Side-chain swaps in a minibinder against a phage tail assembly chaperone

A helical surface that mixes methionines with amides and charged groups poses a chemical problem: a binder must cover the flexible, greasy side chains without leaving their polar neighbours buried and unpaired. The target here, a phage tail assembly chaperone from Lactobacillaceae (possibly one domain of it), presented such a surface to a 64-residue minibinder. All structures and binding effects described here were predicted by computer, and none was measured.

Target sequence: MSVKIDVKNMLGTTKKVEVKTTTKNFKKAITFLRDMNHIQLEQMRNEKDSQDIEDSDSITALELNDRNMSSMLAMTDTVTNYIQSTLKLDEAQMEKLDEEHSLDEVMNFAMEIATKVTGSESEQGGEKDTLKV

Starting binder: SEPNETRSERFLREFQEFMEEYKREHGGDDHDAMLEAASRHFRDFGGDPQLLPLYAFLFAQSLL

Each mutant was made from, and compared with, the best design so far, called the parent.

The first mutant combined E2R and F57V and ranked far lower than the starting design. Binder Glu2, in the N-terminal loop, had no stable target contact, while Phe57 in helix 3 lay against target Asn37. The mutant could not be placed reliably on the target, so the effects of reversing a charge and removing a ring could not be separated.

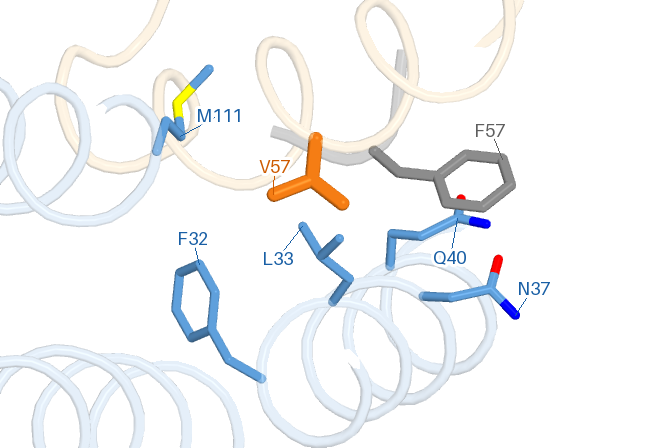
F57V overlaid on the parent's pose near target Leu33, Asn37 and Gln40, with the old side chain gray, the new one orange and target residues blue. Throughout, dashed lines are the polar contacts of just the one model drawn; the discussion ignores those that don't recur across predictions.

F42M with L52R was predicted to be very damaging. Binder Phe42 in helix 2 only grazed target Asp104, but Leu52 in helix 3 nestled among target Met75, Leu103, Asp104 and Met107. No convincing complex emerged. Forcing a charged arginine into that mostly nonpolar patch was a plausible cause, although neither swap was tested alone.

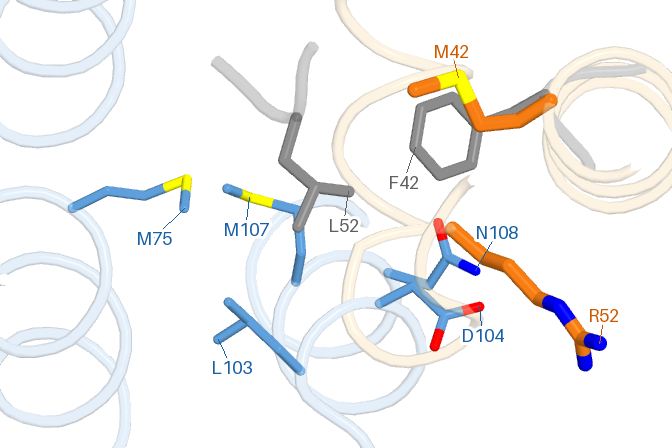
L52R and F42M overlaid on the parent's pose, with target Met75, Leu103, Asp104 and Met107.

E2R by itself ranked far worse. The binding mode became uncertain even though binder Glu2 had no lasting partner to lose, so the contacts did not explain the result. This swap was enough to account for the first mutant's fall, which left the effect of F57V unresolved.

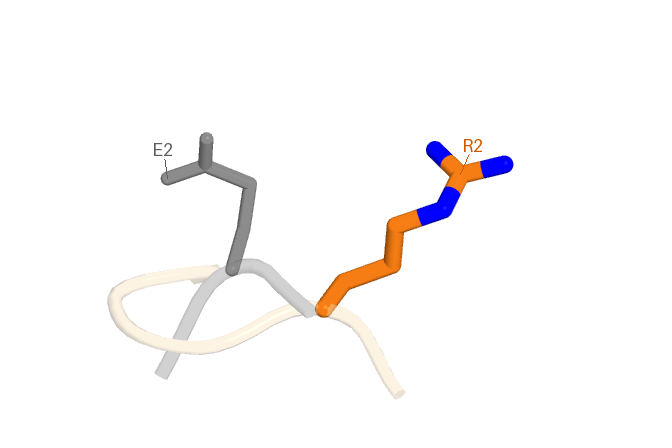
E2R overlaid on the parent's pose, with no target residue near enough to draw.

H31W, in binder helix 2, ranked lower. Histidine had brushed target Thr115, and the larger tryptophan rested against it more fully. The closer contact brought no predicted benefit, perhaps because the bulky indole was awkward to accommodate there.

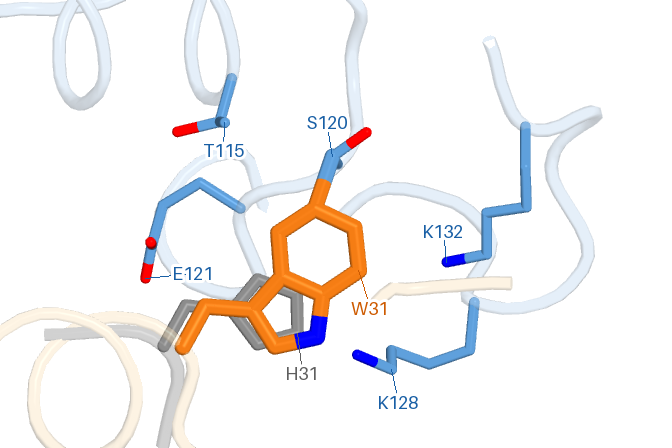
H31W with target Thr115, Ser120 and Glu121.

Two swaps in helix 3, A56L and L63F, were together predicted to be very harmful. Binder Ala56 had fitted its methyl group against target Met36, Met107 and Met111, while Leu63 leaned on target Thr115. With both enlarged, the binder found no dependable placement. Crowding around the alanine seemed likely, but the phenylalanine could also have contributed.

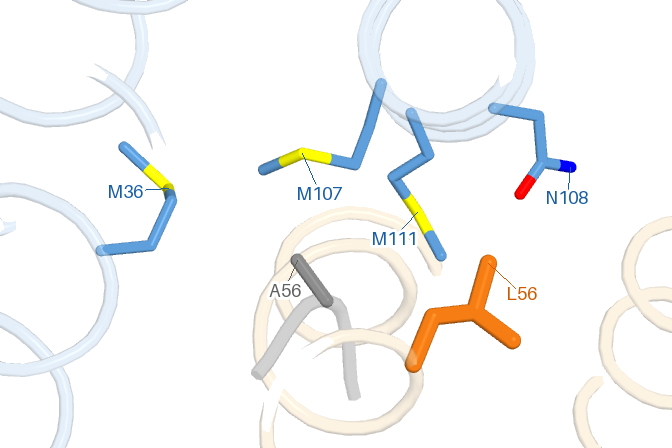
A56L overlaid on the parent's pose among target Met36, Met107 and Met111.

The mutant carrying Q50E and P53Y ranked far lower. In helix 3, binder Gln50 had touched target Met72, and Pro53 had sat among target Met36, Ile39, Gln40 and Met75. The new complex was too uncertain to interpret. Tyrosine may have overfilled a space suited to proline's compact ring, or glutamate may have put an unpaired charge against methionine.

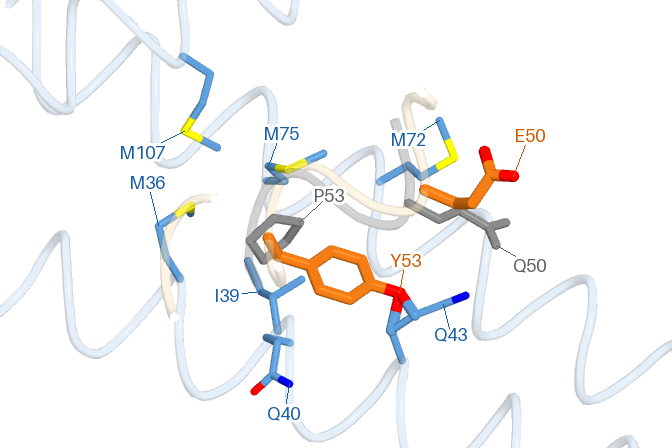
P53Y and Q50E with target Met36, Ile39, Gln40, Met72 and Met75.

H31P and F42Y, both in helix 2, were jointly predicted to be helpful. Where the old side chains had made only glancing contact, binder Pro31 settled against target Thr115 and binder Tyr42 against target Asp104. Binder Leu54 also picked up target Met44. Proline can steady the beginning of a helix, and tyrosine's hydroxyl suits the surroundings of a carboxylate, but neither swap could be credited separately. Both were carried forward in the new parent.

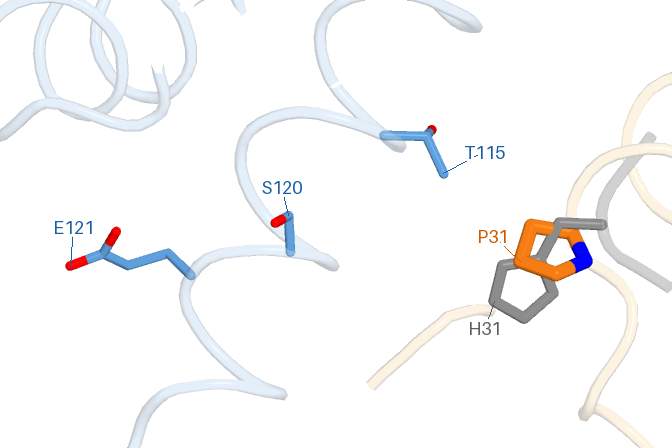
H31P with target Thr115, Ser120 and Glu121.

On that parent, S39E with F57V ranked far worse. Binder Ser39 in helix 2 had formed a hydrogen bond to target Asn108, and binder Phe57 had covered target Asn37. The mutant had no well-defined bound arrangement. A longer, charged glutamate might have disrupted serine's short-range bond, though this pair could not establish which swap was responsible.

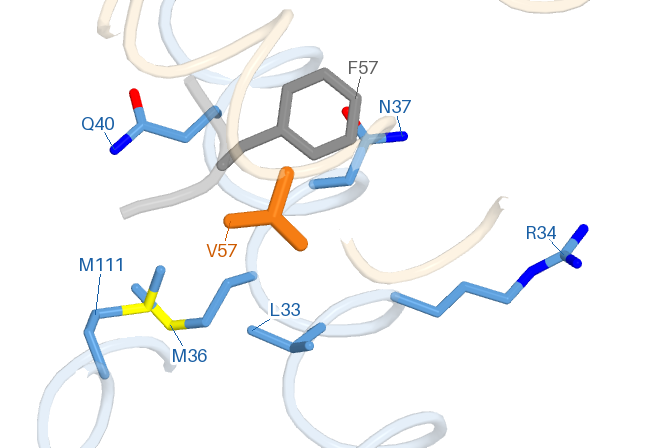
F57V with target Leu33, Met36, Asn37 and Gln40.

Combining L35K and L54S was predicted to be highly damaging. Binder Leu35 in helix 2 had lain across target Met111 and Glu112, and Leu54 in helix 3 across target Gln40 and Met44. Although lysine could in principle pair with the glutamate, no credible complex was obtained. Each swap took a nonpolar partner away from a methionine, which may explain the loss.

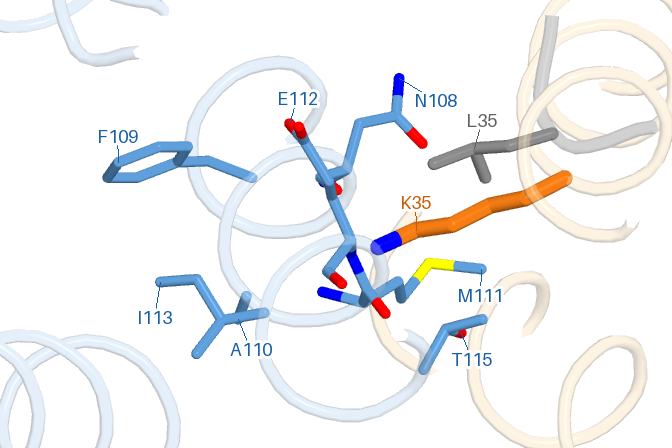
L35K overlaid on the parent's pose, with target Asn108, Met111, Glu112 and Thr115.

E5P, in the N-terminal loop, ranked far lower. Binder Glu5 had only skimmed target Gln51, yet replacing it left the binder's position unresolved. Its neighbours Asn4 and Arg7 made backbone hydrogen bonds with target Gln51 and Glu47, respectively, so proline's restricted geometry may have bent the loop away from those partners.

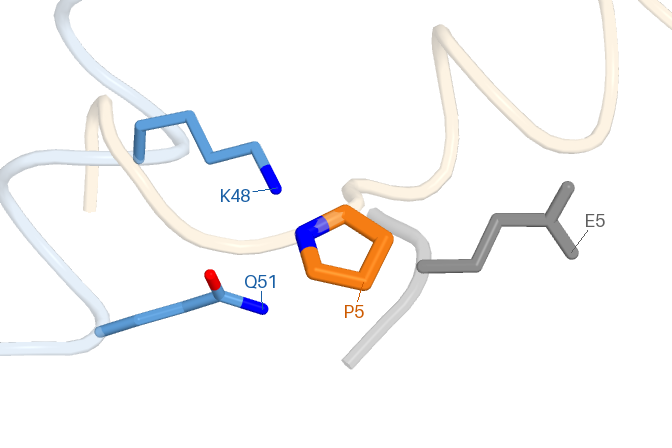
E5P overlaid on the parent's pose beside target Lys48 and Gln51.

F57V alone was predicted to be advantageous. Binder Val57 kept the contact with target Asn37 and added target Met36, while binder Ala56 lost its contacts with target Met36 and Met107. The smaller, branched side chain may have let helix 3 sit more comfortably. It joined H31P and F42Y in the parent. The result also pointed to S39E as the liability in the earlier pair, showing how a harmful partner can mask a useful swap.

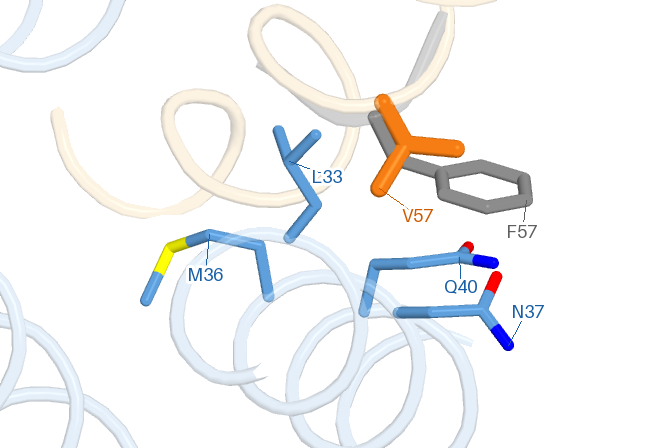
F57V among target Leu33, Met36, Asn37 and Gln40.

At the adjacent position, A56Y ranked far worse. Binder Ala56 still rested on target Met111 in the parent, whereas the tyrosine mutant could not be positioned with confidence. Together with the earlier mutant containing A56L, this suggested that helix 3 passed too close to the target here to admit a large side chain.

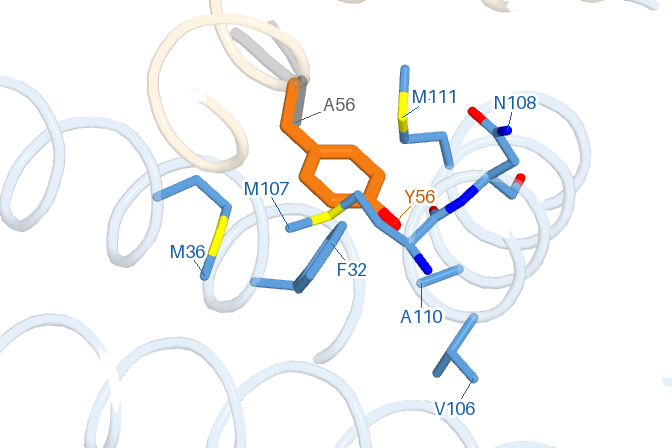
A56Y overlaid on the parent's pose, with target Phe32, Met36, Met107 and Met111.

Y42H was predicted to be strongly harmful. Binder Tyr42 had pressed against target Asp104, and histidine gave no trustworthy complex. Because phenylalanine and tyrosine had both supported a defined interface, while mutants containing methionine or histidine had not, this position in helix 2 may have needed the broader, more hydrophobic six-membered ring.

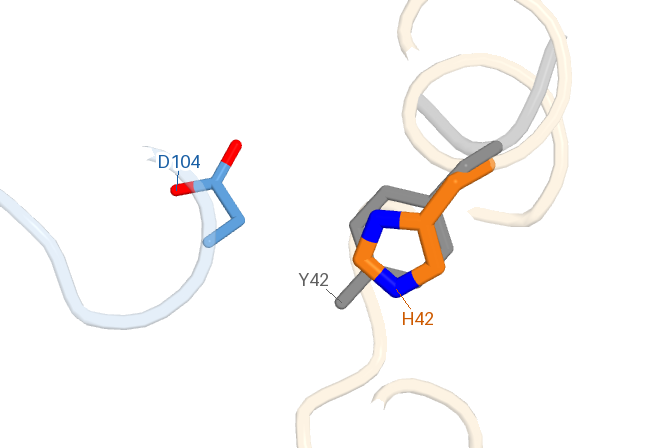
Y42H overlaid on the parent's pose next to target Asp104.

P49W, at the beginning of helix 3, ranked far lower. Binder Pro49 had lightly touched target Met72, Met75 and Leu103. Tryptophan spread over target Gln43, Asn68, Met72 and Met75, while binder Gln50 lost its hold on Met72. The wider contact apparently could not compensate for disturbing that neighbour or for removing a proline that may have shaped the start of the helix.

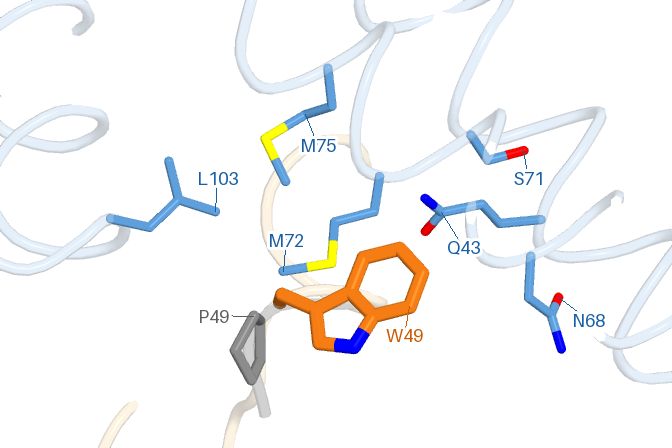
P49W with target Gln43, Asn68, Met72 and Met75.

In helix 1, S8Y was predicted to be severely damaging. Binder Ser8 had tucked against target Met44 and made both backbone and side-chain hydrogen bonds with target Glu47. The mutant lacked a clear binding mode. Tyrosine also has a hydroxyl, but holds it much farther from the backbone, so it probably could not reproduce serine's close fit.

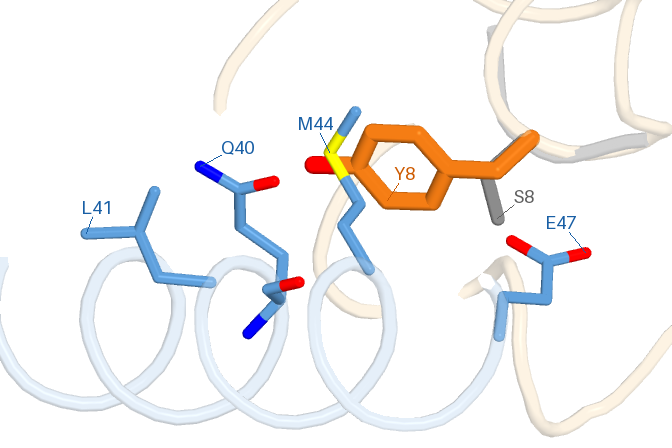
S8Y overlaid on the parent's pose, with target Gln40, Leu41, Met44 and Glu47.

F59L, in helix 3, ranked worse. Leucine still met target Met111, as phenylalanine had, but the surrounding contacts shifted. Binder Leu35 gained target Asn108 and binder Ala56 regained target Met36 and Met107, whereas binder Pro53 lost target Met36 and binder Tyr55 lost target Met111. Aromatic rings pair well with methionine sulfur, and this ring may also have kept its neighbours in a better arrangement.

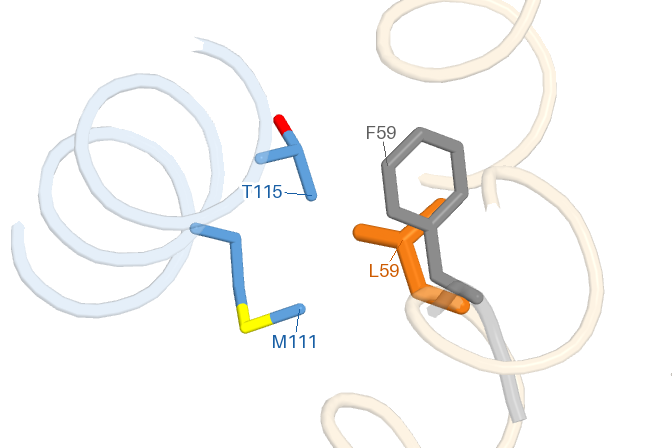
F59L with target Met111 and Thr115.

The best design overall carried H31P, F42Y and F57V. It ranked far higher than the start, and its interface was predicted with confidence.

Final binder: SEPNETRSERFLREFQEFMEEYKREHGGDDPDAMLEAASRHYRDFGGDPQLLPLYAVLFAQSLL

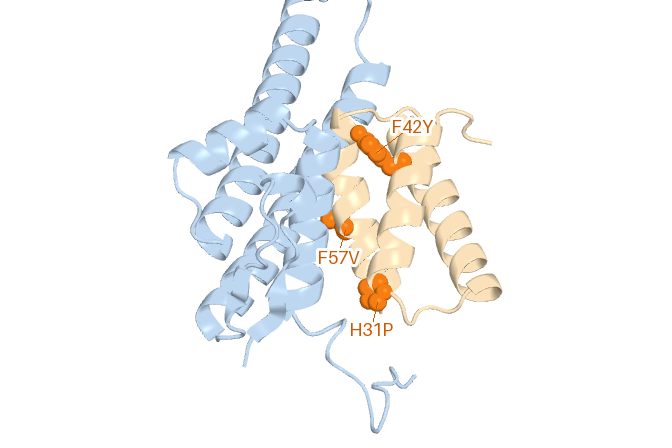
The whole final complex, with the target pale blue, the binder pale orange and the side chains changed from the start as orange spheres.

For this target, the predictions favored a closely fitted nonpolar face on helix 3. Binder Leu52 met target Met75, Leu103 and Met107, while the binder's compact Pro53 and Val57 shared target Met36. Target Met111 was surrounded by the binder's small Ala56, aromatic Tyr55 and Phe59, and Leu35 from helix 2. Toward the edges, the preferred binder residues were proline at positions 31 and 49 and tyrosine at 42, although Pro31 and Tyr42 were only introduced together.

Around that face, the favored design supplied polar partners. Binder Ser8 hydrogen-bonded to target Glu47, and binder Ser39 and Tyr55 to target Asn108. Binder Glu9, Asp32 and Arg43 formed salt bridges with target Lys48, Lys116 and Asp104, respectively, though no swap tested them. The predictions argued against bulk at binder positions 8, 31, 49 and 56, glutamate at 39, histidine at 42, leucine at 59, and arginine at 2 or proline at 5 in the loop. Less directly, the paired swaps discouraged a large ring at 53 and polar or charged replacements for the leucines at 35, 52 and 54.